# Side-chain substitutions in a minibinder for a putative bacterial transcriptional regulator

The target was a possible transcriptional regulatory protein from bacteria, with the sequence: MKGNTVTAEEVADLLLELARHLRRRTHPVRQGELTPEQFWLLKRLWLRGPLRIGELANELGITAGAATVACKRLERAGFVQRARGVGGDERVVVVDLTSEGRERLREWQARRRAFLVRLLETLGPDELATLYPLLARLLAAAEQEDTGADAPR

The starting design was a 91-residue minibinder: PSEAEERARDAAAARLLRELYRRLRRGEFKDDPATLRRVMARVEEILKGLSPEARRRVARIVDEARAVDPNDLYPELIQYFLWRILLILDD

The site on the target had an arginine-rich side (Arg20, Arg23, Arg24 and Arg30), a middle formed by Pro36, Glu37 and Trp40, and a further stretch running from Asn58 through Leu60 and Ile62 to Ala70. The binder met it with helix 4, the loops on either side of that helix, and parts of its first three helices. All structures and effects on binding were computed, and none was measured. Each mutant was built from, and compared with, the best design up to that point, called the current lead.

## Helix 4 and the target surface from Trp40 to Thr63

The first mutant was p.Lys30Glu/p.Tyr80Phe. Binder Lys30, in a loop, had no stable contact, whereas Tyr80 in helix 4 packed against target Trp40 and Leu60 and hydrogen-bonded to target Arg44. The pair was predicted to improve binding and became the current lead. Phe80 kept the packing without the hydrogen bond, Glu30 made no lasting contact, and binder Leu77 lost touch with target Trp40. A plain aromatic ring may suit this hydrophobic patch, although the charge reversal could also have helped near the target's arginines.

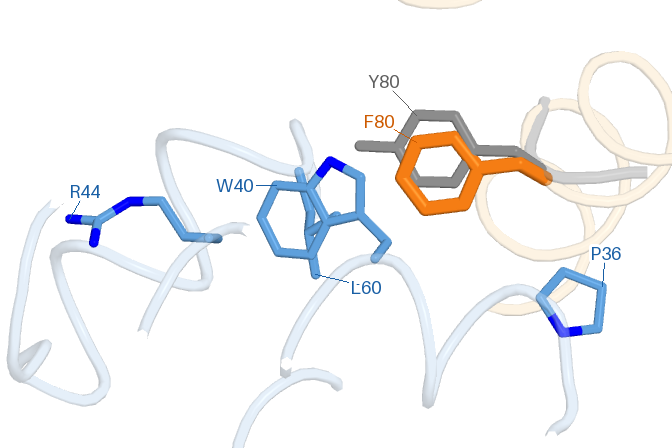
The p.Tyr80Phe substitution beside target Pro36, Trp40, Arg44 and Leu60, with the old side chain in gray, the new in orange and target residues in blue. These views use one predicted model apiece and draw its polar contacts as dashes; the text goes by what most predictions agree on, which may be fewer bonds.

One turn along helix 4, p.Arg84Thr replaced a residue that lay against target Leu60 and hydrogen-bonded to its backbone. Predicted affinity decreased sharply, and the mutant was discarded. No reliable bound arrangement emerged, plausibly because threonine is too short to reproduce either interaction.

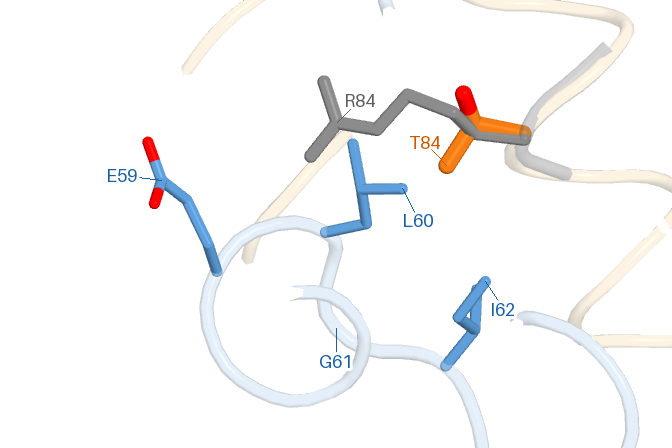
The p.Arg84Thr substitution with target Glu59, Leu60, Gly61 and Ile62.

In p.Arg84Ile/p.Asp91Glu, the same arginine was changed together with the binder's terminal aspartate, which hydrogen-bonded to target Thr63. This was predicted to impair binding severely, and the current lead stood. The complex could not be modelled with confidence. Isoleucine offers hydrophobic surface but no side-chain donor for the target backbone; the effect of lengthening residue 91 could not be separated from this.

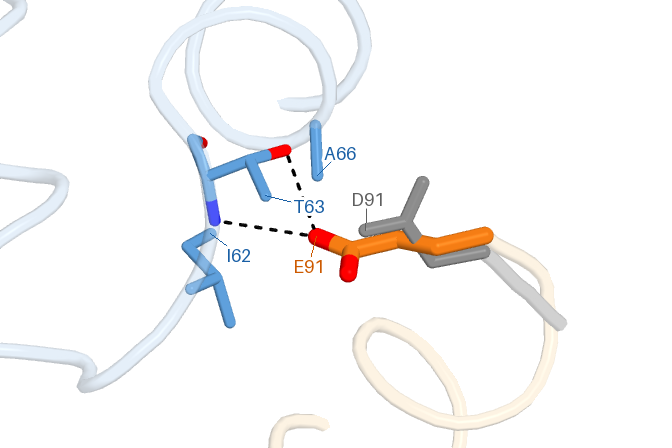
The p.Asp91Glu substitution near target Ile62, Thr63 and Ala66.

The mutant p.Phe80Tyr/p.Asp91Asn returned the hydroxyl to the ring lying on target Trp40 and Leu60, and neutralized the side chain bonded to target Thr63. It was predicted to diminish binding and was not kept. Its placement was uncertain. The result agreed with a preference for phenylalanine at position 80, but loss of the aspartate's charge could equally have been responsible.

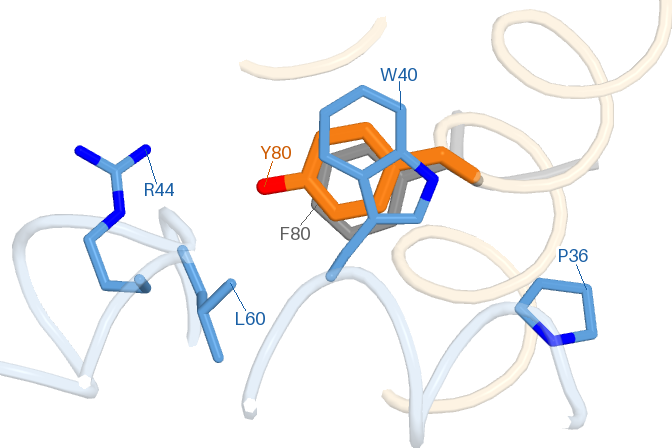
The p.Phe80Tyr substitution among target Pro36, Trp40, Arg44 and Leu60.

With p.Arg84Gln, the binder's contact with target Leu60 passed to a neutral, polar side chain. A large decrease in predicted affinity followed, leaving the current lead in place. The binding geometry was again unresolved. Since glutamine can donate hydrogen bonds, that ability alone seemed insufficient, and arginine's reach or positive charge was probably needed too.

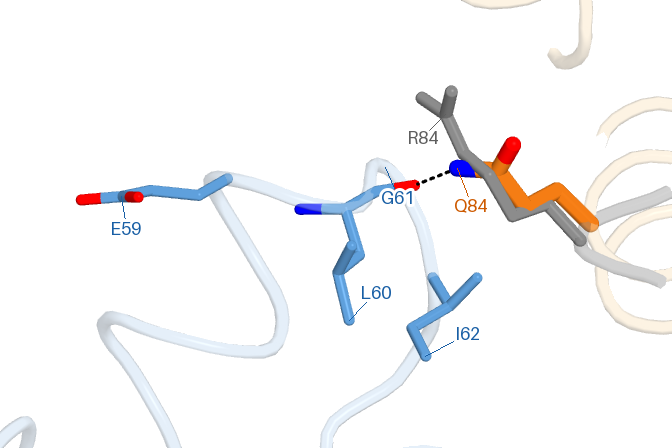
The p.Arg84Gln substitution alongside target residues Glu59 to Ile62.

## Helix 4 and the loop leading into it

The substitution p.Asp72Thr altered a binder loop residue that only grazed target Leu16. Predicted affinity was essentially unchanged, and Asp72 was retained. Threonine made the same marginal contact, suggesting that this side chain contributed little.

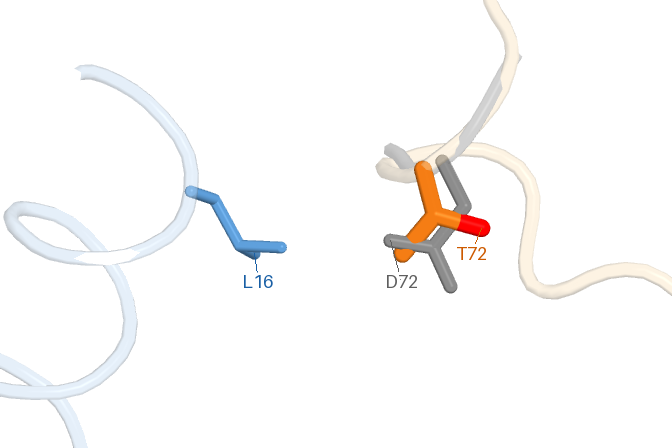
The p.Asp72Thr substitution next to target Leu16.

The mutant p.Arg84Glu/p.Leu87Pro changed the helix 4 residues resting on target Leu60 and Ile62, respectively. It was predicted to impair binding greatly and was dropped. No dependable complex was obtained. Glutamate cannot donate arginine's hydrogen bond and might be repelled by target Glu59, while proline tends to break helices, so either could have done the damage.

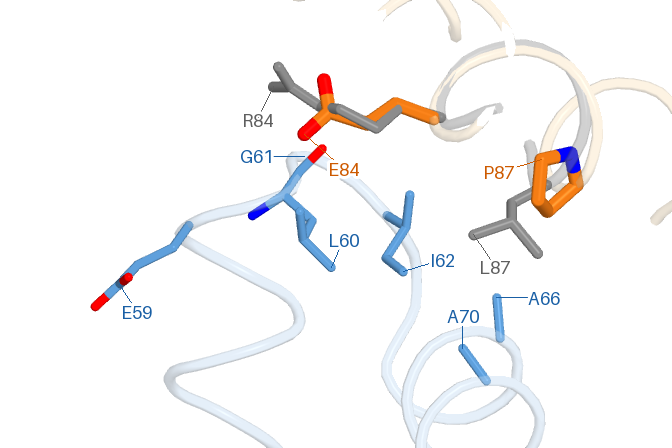
The p.Arg84Glu/p.Leu87Pro mutant overlaid on the current lead's pose, with target Glu59 to Ile62, Ala66 and Ala70.

Neither binder residue replaced in p.Arg37Gln/p.Leu77Glu, one in helix 2 and one in helix 4, had a persistent target contact. Predicted affinity increased, and this mutant became the current lead. Gln37 stayed out of contact, but Glu77 formed salt bridges with target Arg23 and Arg153. Nearby, binder Asp72 gained a backbone hydrogen bond to target Arg153, and binder Tyr74 and Pro75 settled against target Arg20 and Arg30. Losses included the hydrogen bond from binder Tyr21 to target Glu37 and the salt bridge from binder Asp31 to target Arg23. Both substitutions made the binder more negative, which probably suited the basic patch, though neither was tested alone.

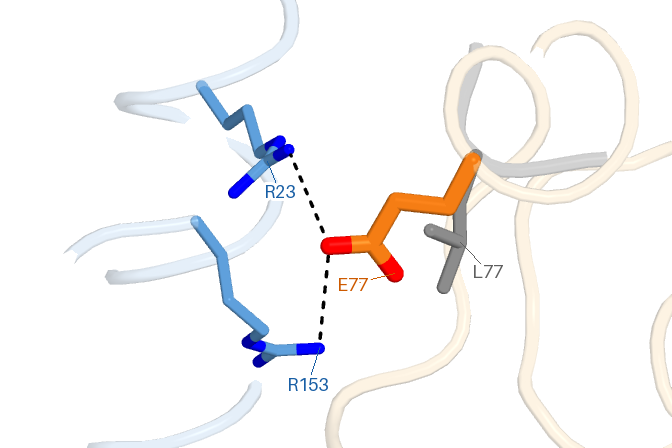
The p.Leu77Glu substitution with target Arg23 and Arg153.

Back in the loop, p.Tyr74Ser removed a ring that lay against target Arg20 and Arg23. The change was predicted to diminish binding and was not adopted. Serine still touched Arg23 but not Arg20, and several contacts gained in the current lead reverted, including the bridge from binder Glu77 to target Arg23. The ring may have provided a broad surface that held these flexible arginines in place.

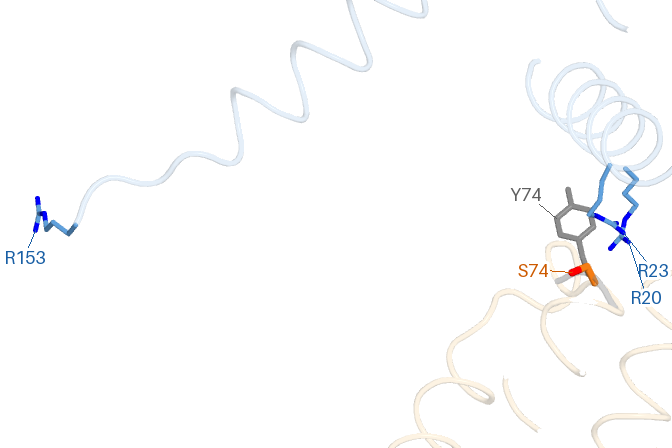
The p.Tyr74Ser substitution beside target Arg20, Arg23 and Arg153.

## Helices 1, 2 and 4 across the site

In helix 1, p.Tyr21Arg replaced a residue that by then only brushed target Pro36 and Glu37. It was predicted to boost binding markedly and was carried forward as the current lead. Arg21 formed a salt bridge with target Glu37, while binder Asp72 and Glu77 lost their polar links to target Arg153. A long, positive side chain appeared to make much better use of this acidic residue than tyrosine had.

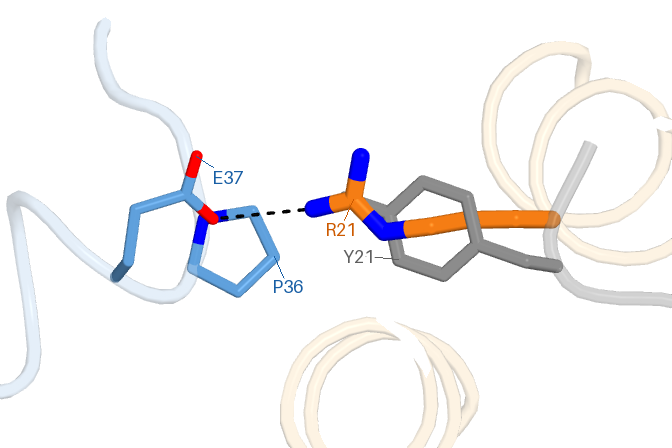
The p.Tyr21Arg substitution facing target Pro36 and Glu37.

The mutant p.Phe80Arg/p.Trp83Lys exchanged two aromatic residues of helix 4 for basic ones. Phe80 had covered target Pro36, Glu37, Trp40 and Leu60, and Trp83 had covered target Glu37, Leu60 and Ala70. Predicted affinity decreased steeply, so both rings were kept. The mutant had no trustworthy docked position. Despite the nearby glutamate, this surface probably required bulky hydrophobic partners and made the burial of charges costly.

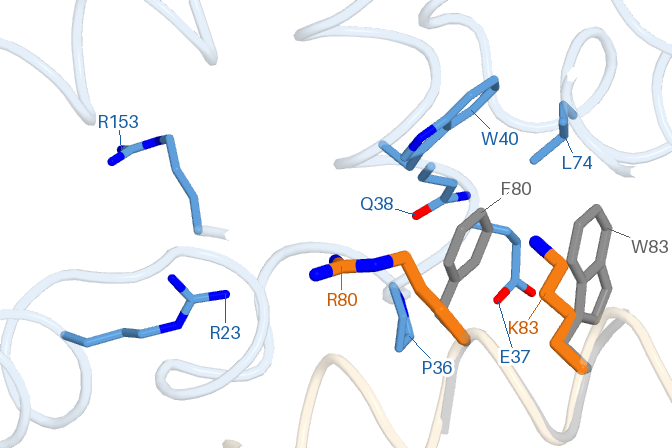
The p.Phe80Arg/p.Trp83Lys mutant overlaid on the current lead's pose, with target residues including Pro36, Glu37, Gln38 and Trp40.

In p.Pro33Asp/p.Leu87Met, the helix 2 proline had rested on target Arg20, and the helix 4 leucine had only lightly touched target Ile62, Ala66, Ala70 and Arg73. The combination was predicted to impair binding and was set aside. Asp33 formed a salt bridge with target Arg20, and Met87 packed against target Ile62 and Ala66, but binder Asp91 lost its hydrogen bond to target Thr63. That loss, or removal of the rigid proline, may have outweighed the additions; the contacts offered no clear explanation.

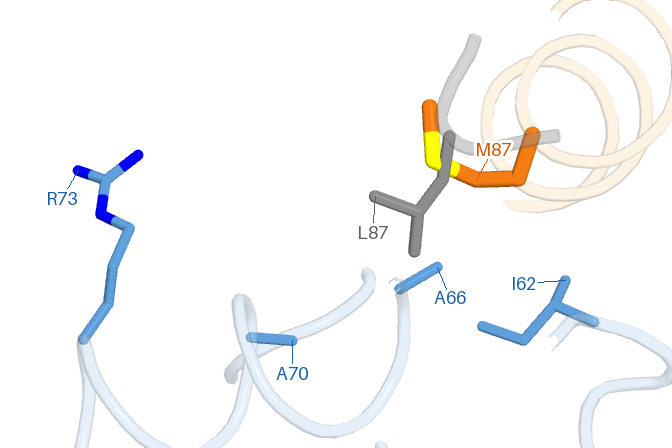
The p.Leu87Met substitution near target Ile62, Ala66, Ala70 and Arg73.

The substitution p.Glu77Asp shortened the helix 4 side chain that formed a salt bridge with target Arg23. It was predicted to leave binding much as it was, and Glu77 remained. Asp77 gave up the bridge and lay against target Arg153, suggesting that negative charge in this neighborhood mattered more than one particular pairing.

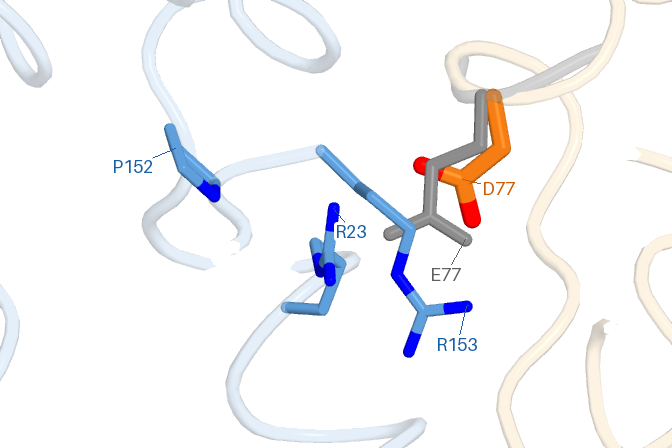
The p.Glu77Asp substitution with target Arg23, Pro152 and Arg153.

The mutant p.Arg21Asp/p.Leu36Arg altered the binder's partner for target Glu37 and a helix 2 residue at the fringe of target Arg20. Predicted affinity decreased, and the current lead was unchanged. Asp21 made no stable contact, although binder Arg25 took over the bridge to target Glu37. Arg36 remained peripheral, while target Arg20 lost its bridge to binder Asp31 and its packing with binder Pro33. Each substitution put like charges near one another, so both may have contributed.

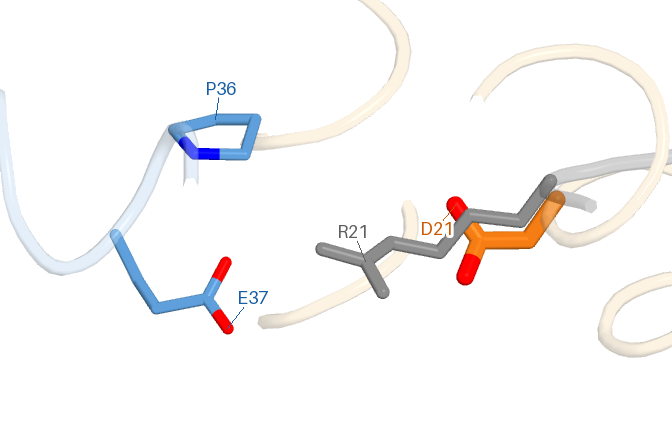
The p.Arg21Asp substitution beside target Pro36 and Glu37.

## The start of helix 4 and the target's arginine-rich side

In p.Leu73Ile/p.Glu76Thr, the binder's loop leucine had hydrogen-bonded through its backbone to target Arg20. Glu76, in helix 4, had formed salt bridges with target Arg23 and Arg30 and packed against target Val29. The mutant was predicted to diminish binding strongly and was rejected. Ile73 preserved the backbone bond, whereas Thr76 offered a hydrogen bond to Arg23 and some packing in place of the bridges. The lost charge was the likelier cause, though this mutant did not isolate it.

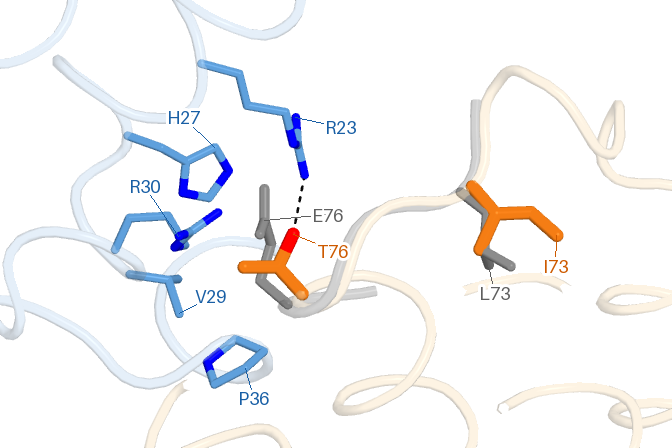
The p.Leu73Ile/p.Glu76Thr substitutions with target Arg23, His27, Val29, Arg30 and Pro36.

The single substitution p.Glu76Val placed a nonpolar side chain at the binder position that bridged target Arg23 and Arg30. Here too, predicted affinity decreased greatly, and the glutamate stayed. Val76 packed against target His27, Val29 and Pro36, while binder Asp31 lost its bridge to target Arg24 and binder Pro75 left target Arg30. Hydrophobic contact apparently could not replace a carboxylate between the arginines.

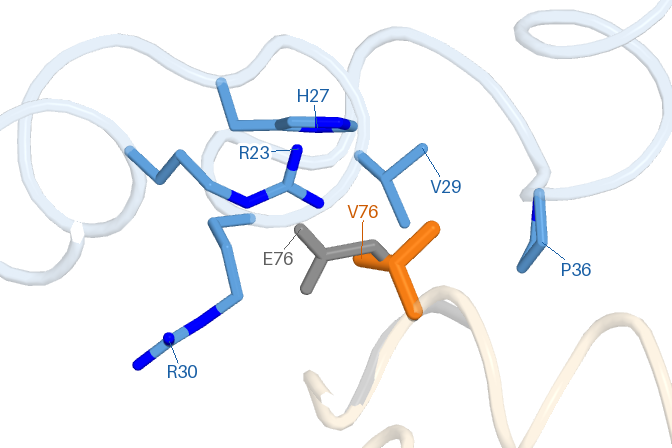
The p.Glu76Val substitution among target Arg23, His27, Val29, Arg30 and Pro36.

The mutant p.Tyr74Trp/p.Gln79Val enlarged the loop ring lying on target Arg20 and Arg23 and shortened the helix 4 residue touching target Pro36. It was predicted to impair binding substantially and was not taken forward. Both replacements kept those contacts, and Trp74 also reached target Arg30. However, binder Asp31 exchanged its salt bridge to target Arg20 for a backbone hydrogen bond, and binder Asn71 and Pro75 lost their packing. The larger ring may have crowded the loop, or valine, a poorer helix former, may have unsettled helix 4.

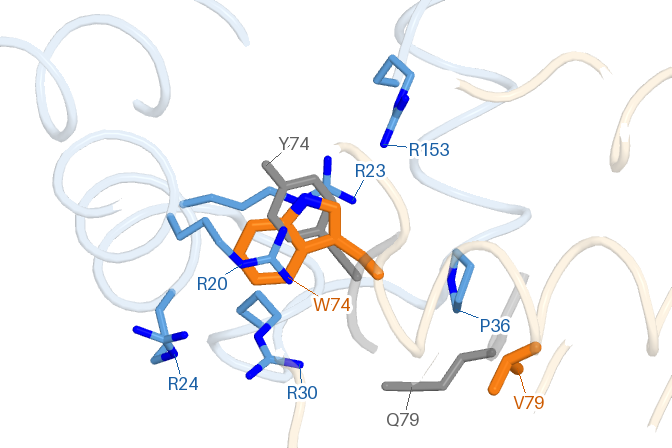
The p.Tyr74Trp/p.Gln79Val substitutions with target Arg20, Arg23, Arg24, Arg30, Pro36 and Arg153.

## The resulting design and the preferences of the target

The best design overall carried p.Tyr21Arg/p.Lys30Glu/p.Arg37Gln/p.Leu77Glu/p.Tyr80Phe. Its interface was modelled with confidence, and its predicted affinity was far higher than that of the starting design. Its sequence was: PSEAEERARDAAAARLLRELRRRLRRGEFEDDPATLQRVMARVEEILKGLSPEARRRVARIVDEARAVDPNDLYPEEIQFFLWRILLILDD

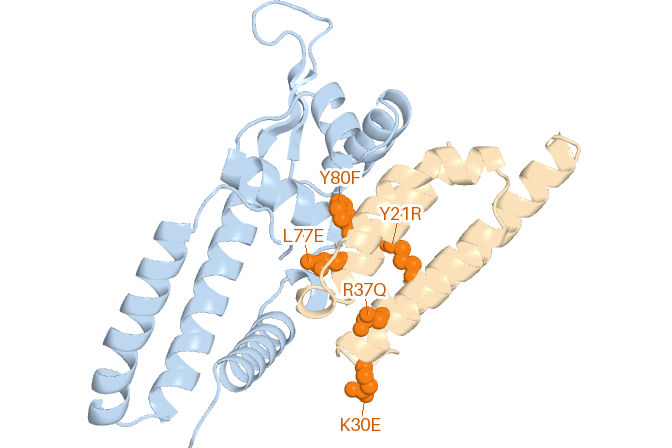
The final complex, with the target in pale blue, the binder in pale orange and the side chains that differ from the start as orange spheres.

The predictions favored a binder matched to each part of the site. Against the target's arginine-rich side, they favored acidic residues, above all Glu76, with either glutamate or aspartate at position 77 and Tyr74 lying against the arginines. Binder Asp31 also formed salt bridges there but was never varied. Opposite target Glu37, they favored Arg21. Over target Pro36, Trp40, Leu60 and Ala70, they favored the aromatic pair Phe80 and Trp83, although neither was varied alone. At the backbone of target Leu60, they favored Arg84, for which no replacement tried was tolerated. The hydrogen bond from binder Asp91 to target Thr63 seemed worth preserving, on weaker evidence.

The predictions argued against shortening Arg84, neutralizing Glu76, stripping the ring from position 74, putting charges in place of the helix 4 aromatics, or setting like charges face to face. Added contacts did not by themselves raise predicted affinity, and were best sought where they left the existing salt bridges and hydrogen bonds near the core of the interface intact.